The target is a DNA-binding CsgD family transcriptional regulator from Actinomycetes, possibly a single domain of it.

Target sequence: MVLLLSHDLHVLGQTPETHEYLRVLVPPGQGRPPIQASAYNVAVQLLAREDGVDPHPPYARVHLSDGLWLTLRAARMGSARPSERNIAVTIEEASPGERVAVFARAFGLGDREAEVLGRLVAGADTREVASRMFLSECTVQDHLKSVFAKTAVHSRRALLARALGT

Starting binder, a 64-residue minibinder: MTIKERKEEIMEKKYDKEQLAKLTPEQRIEFMALLEDLENNGLRGPATEAYAQFLIAQIDEILN

Predicted structure:
């Protein structure tokens, strides 16, 4: 989904799918839904990075309801001078990988534990996880046991449901 | 209290065990996502400050 802004942050257009998520794009400060505010936010972050005053990436997440997140990013379009180029704001649903990454940080999972979880979420069984990670199945089970302890869940089903927001 | 001061106060306590223990698992995930977005916000003018105020309001709702 794409929202197109002029270099002055005026709306030039949007894809039809974008309209379903954004009812009306409004300027900042007008009591707006989070999606419109975050679109302007990432566009301003892009401008600040281009001006060298802020290194933060032009990126934001919007939490719409339990389990649904959108990721917004801003980038320049075209080959004209940067100050005259339009800005595209892309809007996508957060991937399972992005959700797992936030979950892993929220519960303090280590890198190997987070990788095990990510592969399980993608549908791998423990044999596949072990093969892909060049680990024994016993080592994968030890990682999973540690994940259970850190996340205070008692089953694989509960773990996957919580990580995916179901 | 300024937005900058409130942001710094929130970031100082983001891993406070007593605070985290009060959250449901779902709240803990949402809280972490909001903290990361707030941390990424440079407070570089009215648009980013307005969004930071929104993030802070969501964080306050979770914590209270």
């Amino acid at each position: 989904m794409v929202l197109l802004l002029s270099h002055d942050l005026h709306v030039l257009g949007q894809t039809p799918e974008t309209h379903e998520y954004l009812r009306v794009l409004v300027p900042p400060g007008q009591g707006r839904p989070p999606i419109q505010a975050s679109a302007y936010n990432v566009a301003v972050q892009l401008l600040a990075r281009e001006d060298g005053v802020d290194p933060h990436p032009p990126y934001a997440r919007v939490h719409l309801s339990d389990g649904l997140w959108l990721t917004l990013r801003a980038a320049r379009m075209g080959s004209a001078r940067p100050s005259e180029r339009n800005i595209a704001v892309t809007i996508e649903e957060a991937s399972p990988g992005e959700r797992v990454a936030v979950f892993a940080r929220a519960f303090g999972l280590g890198d190997r534990e987070a990788e095990v979880l990510g592969r399980l979420v993608a549908g791998a069984d423990t044999r596949e996880v072990a093969s892909r990670m060049f680990l024994s199945e016993c080592t994968v089970q030890d990682h999973l046991k540690s994940v259970f302890a850190k996340t205070a869940v008692h089953s694989r089903r509960a773990l996957l449901a919580r990580a995916l927001g179901t | 209290m300024t937005i900058k001061e409130r942001k710094e106060e929130i970031m100082e306590k983001k891993y406070d065990k007593e605070q985290l223990a009060k959250l449901t698992p779902e709240q803990r995930i949402e809280f972490m996502a909001l903290l990361e977005d707030l941390e990424n916000n440079g407070l570089r003018g009215p648009a980013t400050e307005a969004y930071a105020q929104f993030l802070i309001a969501q964080i306050d709702e979770i914590l209270n």

All structures and binding effects here are computed predictions, not laboratory measurements.

Problem: The template, meaning the best design so far, is at first the starting binder. Its Asp37 salt-bridges target Arg61 and hydrogen-bonds to that residue's backbone, while its Phe54 has no steady contact. Rate D37W with F54I for predicted binding.

Solution: Harmful, most likely. The mutant cannot be placed on the target with confidence. Tryptophan has no negative charge to offer the arginine, which may explain the setback, though F54I could contribute.

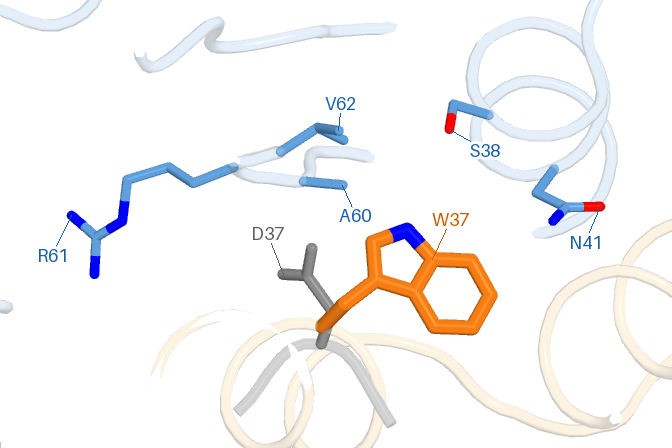
D37W near target Arg61 and Val62, with the old side chain gray, the new one orange and target residues blue. Here and below, any dashes link polar atoms that lie close in one sampled model; the text follows the consensus of the predictions, so the two can differ.

Problem: Binder Met32 packs on target Val102, Arg105 and Ala106, Glu36 salt-bridges target Arg61 and Arg105, and the backbone of Glu39 hydrogen-bonds to target His56. How should the M32I, E36I, E39D mutant rank against the template in predicted binding?

Solution: Below it, with no reliable pose. Isoleucine at 36 cannot pair with either arginine, and at 32 it may lack methionine's flexible reach.

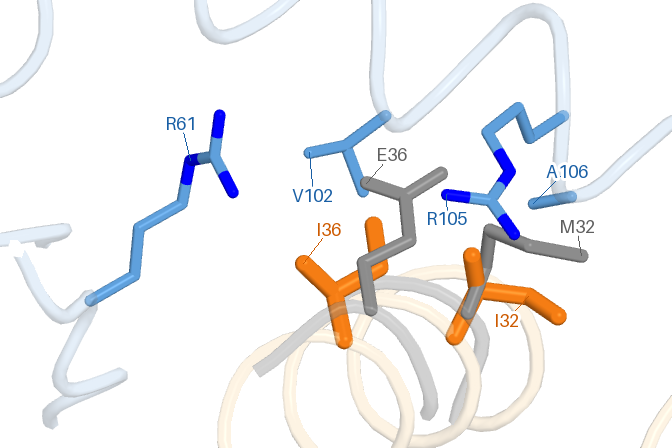
M32I and E36I with target Arg61, Val102, Arg105 and Ala106.

Problem: Binder Arg28 hydrogen-bonds to the backbone of target Ala106 and rests on Phe107, Ile29 lies against target Phe103 and Phe107, and Asp37 pairs with target Arg61. Do R28M, I29L and D37W weaken or strengthen the predicted association?

Solution: They weaken it, and the binder's position becomes uncertain. Methionine cannot supply arginine's side-chain hydrogen bond, and the acid at 37 is again missing, so either loss could matter.

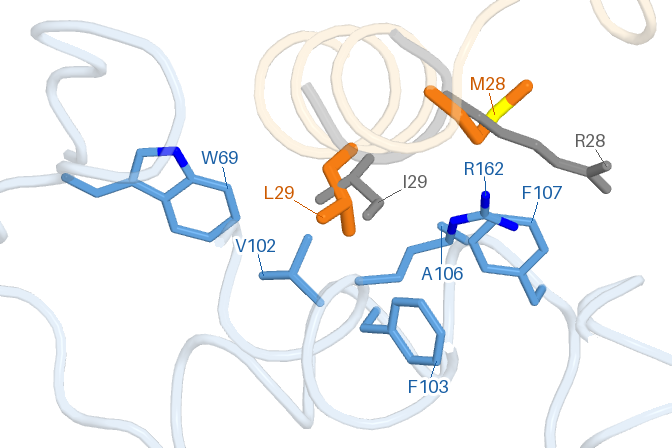
I29L and R28M, overlaid on the template's pose, near target Phe103, Ala106 and Phe107.

Problem: Binder Arg28 and Ile29 both meet target Phe107, while Tyr51, on the fourth helix, packs on target Ser38 and Asn41. Rate R28L, I29A and Y51F for predicted binding.

Solution: Probably harmful. No dependable complex emerges. Alanine would cover less of the aromatic patch, and the other substitutions remove hydrogen-bonding groups, but their effects cannot be separated.

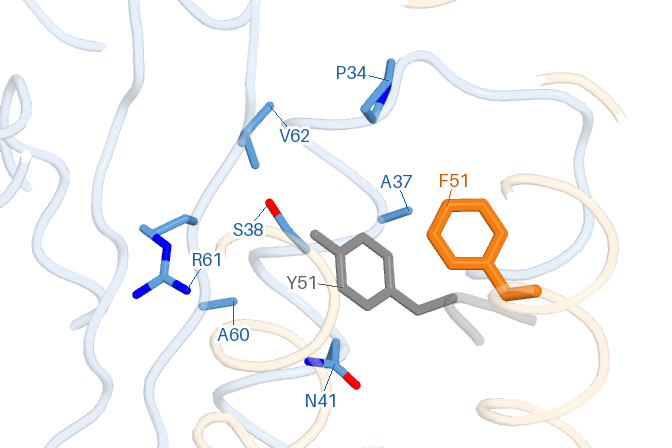
Y51F, overlaid on the template's pose, near target Ser38, Asn41 and Arg61.

Problem: Binder Met32 lies against target Val102, Arg105 and Ala106. Binder Asn40 touches target His56 and hydrogen-bonds to the backbones of Pro57 and Tyr59, and binder Ala47 meets target Val44. Where should the M32E, N40L, A47I mutant rank in modelled binding?

Solution: Below the template, without a trustworthy pose. Glutamate may suit the partly nonpolar site poorly despite the nearby arginine, and leucine cannot reproduce asparagine's hydrogen bonds.

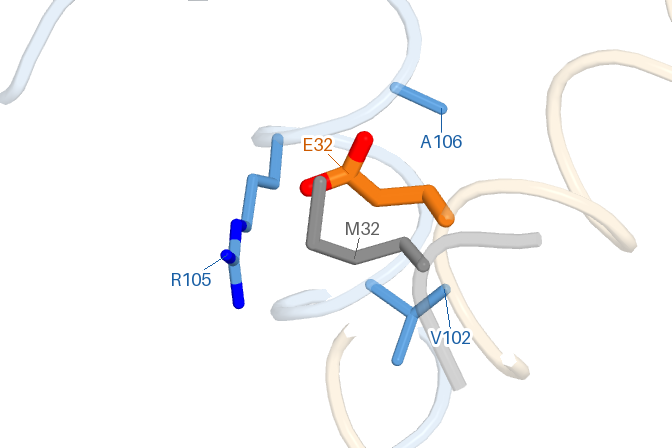
M32E with target Val102, Arg105 and Ala106.

Problem: The backbone of binder Glu39 hydrogen-bonds to target His56. In a binder loop, Arg44 salt-bridges target Asp54, bonds to the backbone of Val53 and touches Ala48. Do E39Y and R44L weaken or strengthen the computed association?

Solution: They weaken it, leaving the binding mode unresolved. A plausible cause is that leucine offers Asp54 neither a charge nor a side-chain hydrogen bond.

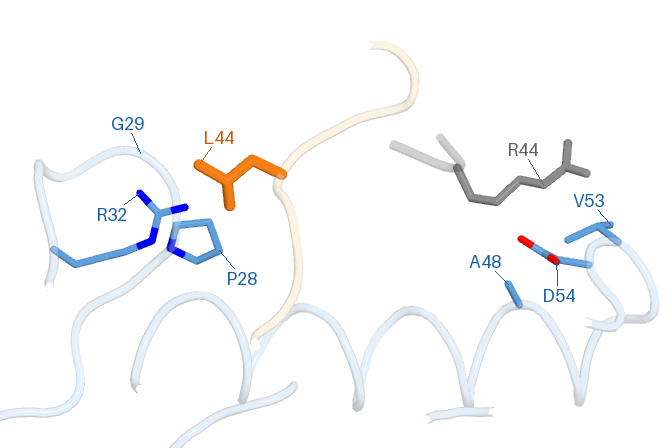
R44L, overlaid on the template's pose, near target Ala48, Val53 and Asp54.

Problem: Binder Gly42 only grazes target Asp54 and His56, Thr48 packs on target Val44, and Phe54 has no lasting partner. Rate G42S, T48S and F54L for predicted binding.

Solution: Very beneficial, most likely, and this mutant becomes the template. The binder shifts so that both serines hydrogen-bond to target Asp54 and touch His56. The backbone of Ser48 also bonds to target Gln45, and Leu54 meets target Pro33. Elsewhere, binder Leu34 gains contact with target His63, while Glu36 loses its salt bridge to target Arg61. Small hydroxyl donors suit a carboxylate and may explain the gain, although no substitution is isolated.

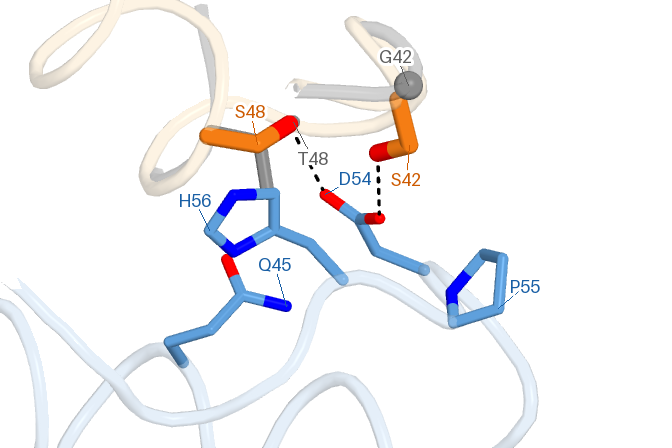
T48S and G42S near target Gln45, Asp54 and His56, with the earlier binder overlaid on the mutant's pose.

Problem: Binder Met11 has no steady contact, Glu30 salt-bridges target Arg32 and touches His63, and Leu54 packs on target Pro33. How should the M11L, E30K, L54Y mutant rank in predicted binding?

Solution: Far below the template. The pose moves, with Lys30 against target His63 and Trp69, Tyr54 only brushing His63, and Leu11 still making no steady contact. Binder Asp37 loses its salt bridge to target Arg61 and Leu34 leaves His63, so the rearrangement may matter more than any single side chain.

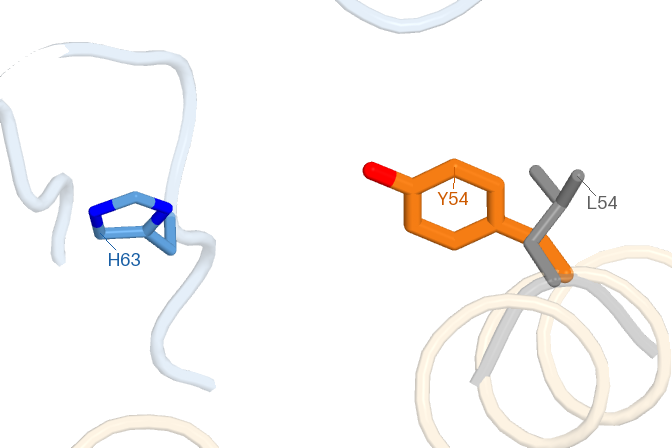
L54Y near target His63, with the earlier binder overlaid on the mutant's pose.

Problem: Binder Pro25 rests on target Arg162, Glu30 contacts target Arg32 and His63, and the backbone of Gly45 hydrogen-bonds to target Asp54. Do P25M, E30K and G45S weaken or strengthen the predicted association?

Solution: They strengthen it, and all are carried forward. Met25 reaches target Phe107 as well as Arg162. Ser45 keeps the backbone bond and adds a side-chain bond to Asp54. Lys30 stays on His63 without the salt bridge, so E30K is tolerated in this setting. Wider nonpolar contact and another hydroxyl donor are the likely benefits.

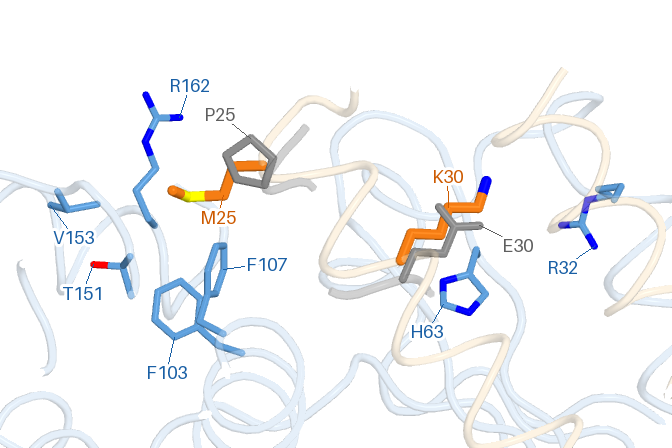
P25M and E30K with target Arg32, His63, Phe107 and Arg162.

Problem: Binder Ile29 packs on target Val102, Phe103 and Phe107, and Ser45 bonds to target Asp54 through both backbone and side chain. Rate I29M with S45A for expected binding.

Solution: Very harmful, most likely. In a shifted pose, Met29 trades Phe107 for target Trp69 and Arg99, while Ala45 leaves Asp54 and merely skims target Val44. The salt bridge from binder Asp37 to target Arg61 also disappears. The missing hydroxyl and the longer side chain at 29 may each help displace the binder.

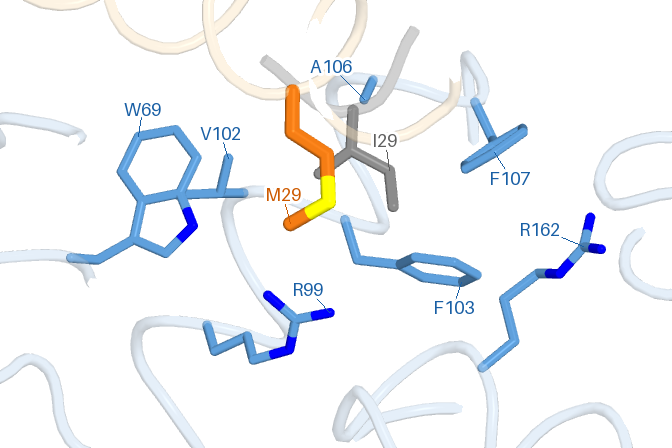
I29M with target Trp69, Arg99, Val102, Phe103 and Phe107.

Problem: Binder Ile29 sits on the target's Val102, Phe103 and Phe107 patch, and Arg44 now simply packs on target Asp54. Where should the I29L, R44Y mutant rank in computed binding?

Solution: Far below the template, with no convincing placement. Leucine branches differently and may fit the patch less well, while tyrosine removes a positive charge beside the aspartate.

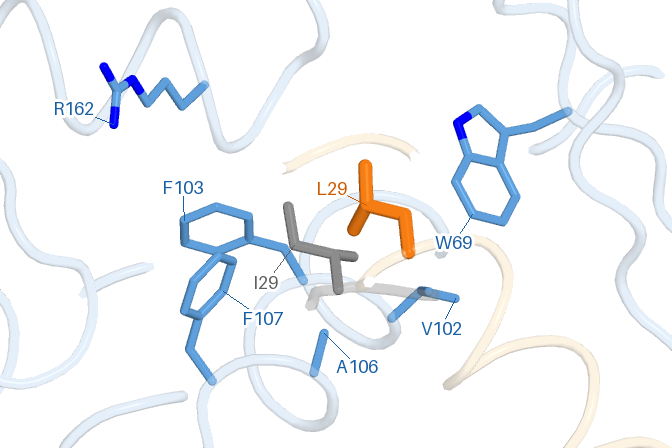
I29L with target Val102, Phe103 and Phe107.

Problem: Binder Met25 touches target Phe107 and Arg162, and Met32 touches target Ala106. Binder Ala47 packs on target Val44 and Gln45, its backbone bonding to target Asn41. Do M25S, M32R and A47L weaken or strengthen the predicted association?

Solution: They greatly weaken it, and the pose is in doubt. Serine gives up nonpolar surface, arginine brings like charge near target Arg105, and leucine may crowd the target helix. Any of these could be responsible.

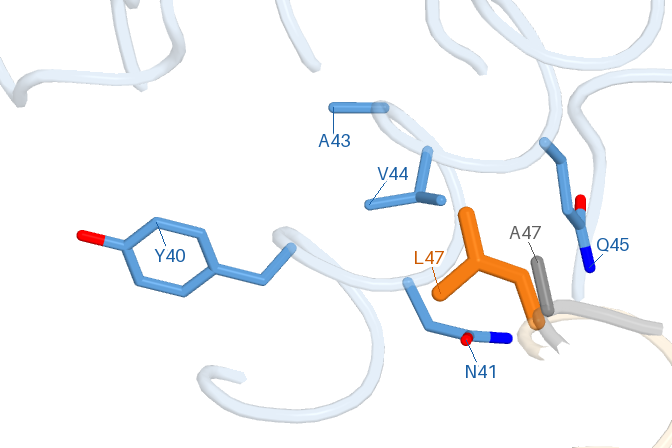
A47L, overlaid on the template's pose, near target Asn41, Val44 and Gln45.

Problem: Binder Leu34 packs on target His63, and Ser42 hydrogen-bonds to target Asp54. Rate L34A with S42T for predicted binding.

Solution: Probably very harmful. The mutant finds no assured position. Alanine may be too short to reach the histidine ring, and although threonine keeps a hydroxyl, its extra methyl could disturb the loop.

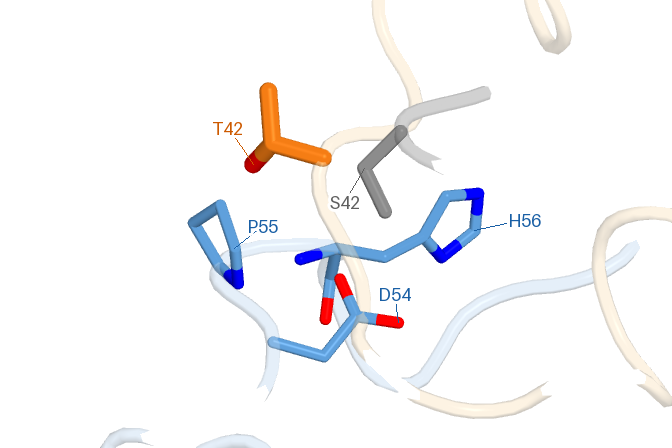
S42T, overlaid on the template's pose, near target Asp54, Pro55 and His56.

Problem: Binder Glu26 salt-bridges target Arg162, Leu34 lies on target His63, and Glu36 once again pairs with target Arg61 as well as Arg105. How should the E26L, L34D, E36L mutant rank in modelled binding?

Solution: Far below the template, and its contacts cannot be reliably assigned. The substitutions strip acids from beside arginines and put a charge where leucine packed, a likely mismatch on both counts.

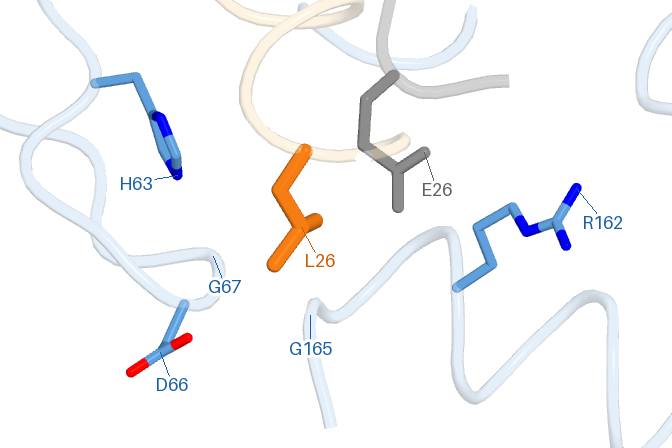
E26L with target His63, Asp66 and Arg162.

Problem: Binder Tyr15, in a loop, has no steady contact, and Leu54 now only grazes target Ser38. Do Y15N and L54Y weaken or strengthen the predicted association?

Solution: They strengthen it, giving a new template. Tyr54 packs on target Val62 and hydrogen-bonds to the backbone of His63, though binder Glu36 loses its bridge to target Arg61. Tyrosine's reach and hydroxyl plausibly suit this strand. Asn15 makes no steady contact, so contacts cannot explain any part it plays. L54Y made no such bond in the earlier mutant that carried it, suggesting that its value depends on the pose and the other substitutions.

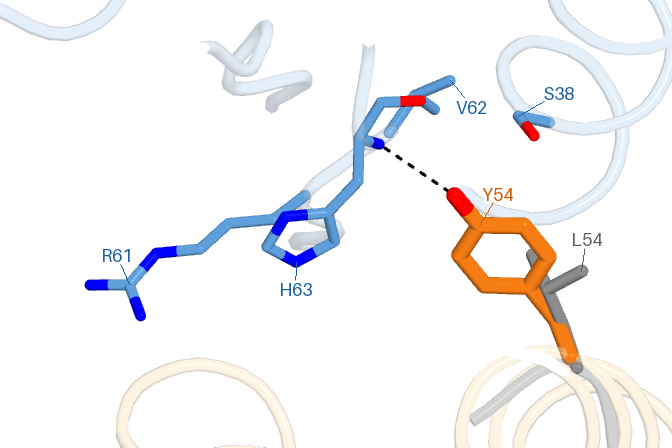
L54Y with target Ser38, Arg61, Val62 and His63.

Problem: Binder Arg44 packs on target Asp54 and Pro55, and Ser45 hydrogen-bonds to that same aspartate. Rate R44Y with S45Y for predicted binding.

Solution: Very harmful, most likely, so the template stands. Tyr44 moves to target Val53, and Tyr45 to target Val44 and Ala48. Both abandon Asp54, and binder Ala47 loses its backbone bond to target Asn41. The rings seem too bulky to preserve the loop's close polar fit.

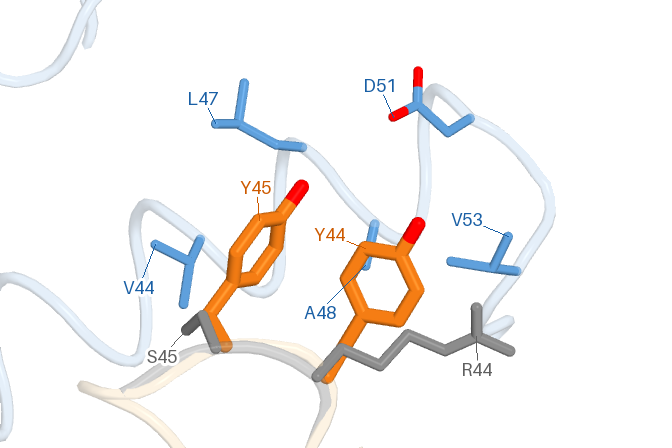
S45Y and R44Y near target Val44, Ala48 and Val53, with the earlier binder overlaid on the mutant's pose.

The best design overall carries Y15N, P25M, E30K, G42S, G45S, T48S and F54Y. It has a confidently modelled interface and is predicted to bind far better than the start.

Final binder: MTIKERKEEIMEKKNDKEQLAKLTMEQRIKFMALLEDLENNSLRSPASEAYAQYLIAQIDEILN

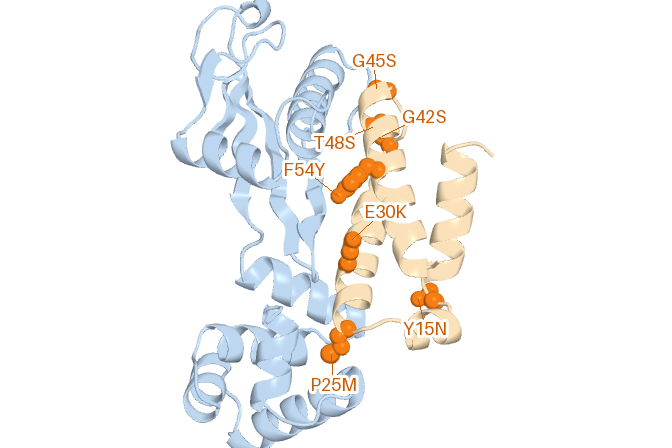
The whole final complex, with the target pale blue, the binder pale orange and side chains that differ from the start as orange spheres.

Because substitutions always come in groups, preferences at single positions are inferences. Along the binder's third helix, the predictions favor nonpolar Met25, Ile29 and Met32 against the target patch of Val102, Phe103, Ala106 and Phe107, with Arg28 bonding to the Ala106 backbone and Leu34 covering target His63. They also favor acids at binder positions 26, 36 and 37, facing target Arg162, Arg105 and Arg61 respectively.

Around target Asp54, they favor serines at binder positions 42, 45 and 48 alongside Arg44. On the fourth helix, small Ala47 fits against target Val44, while Tyr51 and Tyr54 bond to the backbones of target Arg61 and His63. The predictions argue against removing those acids, reshaping Ile29, shrinking or charging the nonpolar contacts, and putting bulky side chains into the loop beside target Asp54.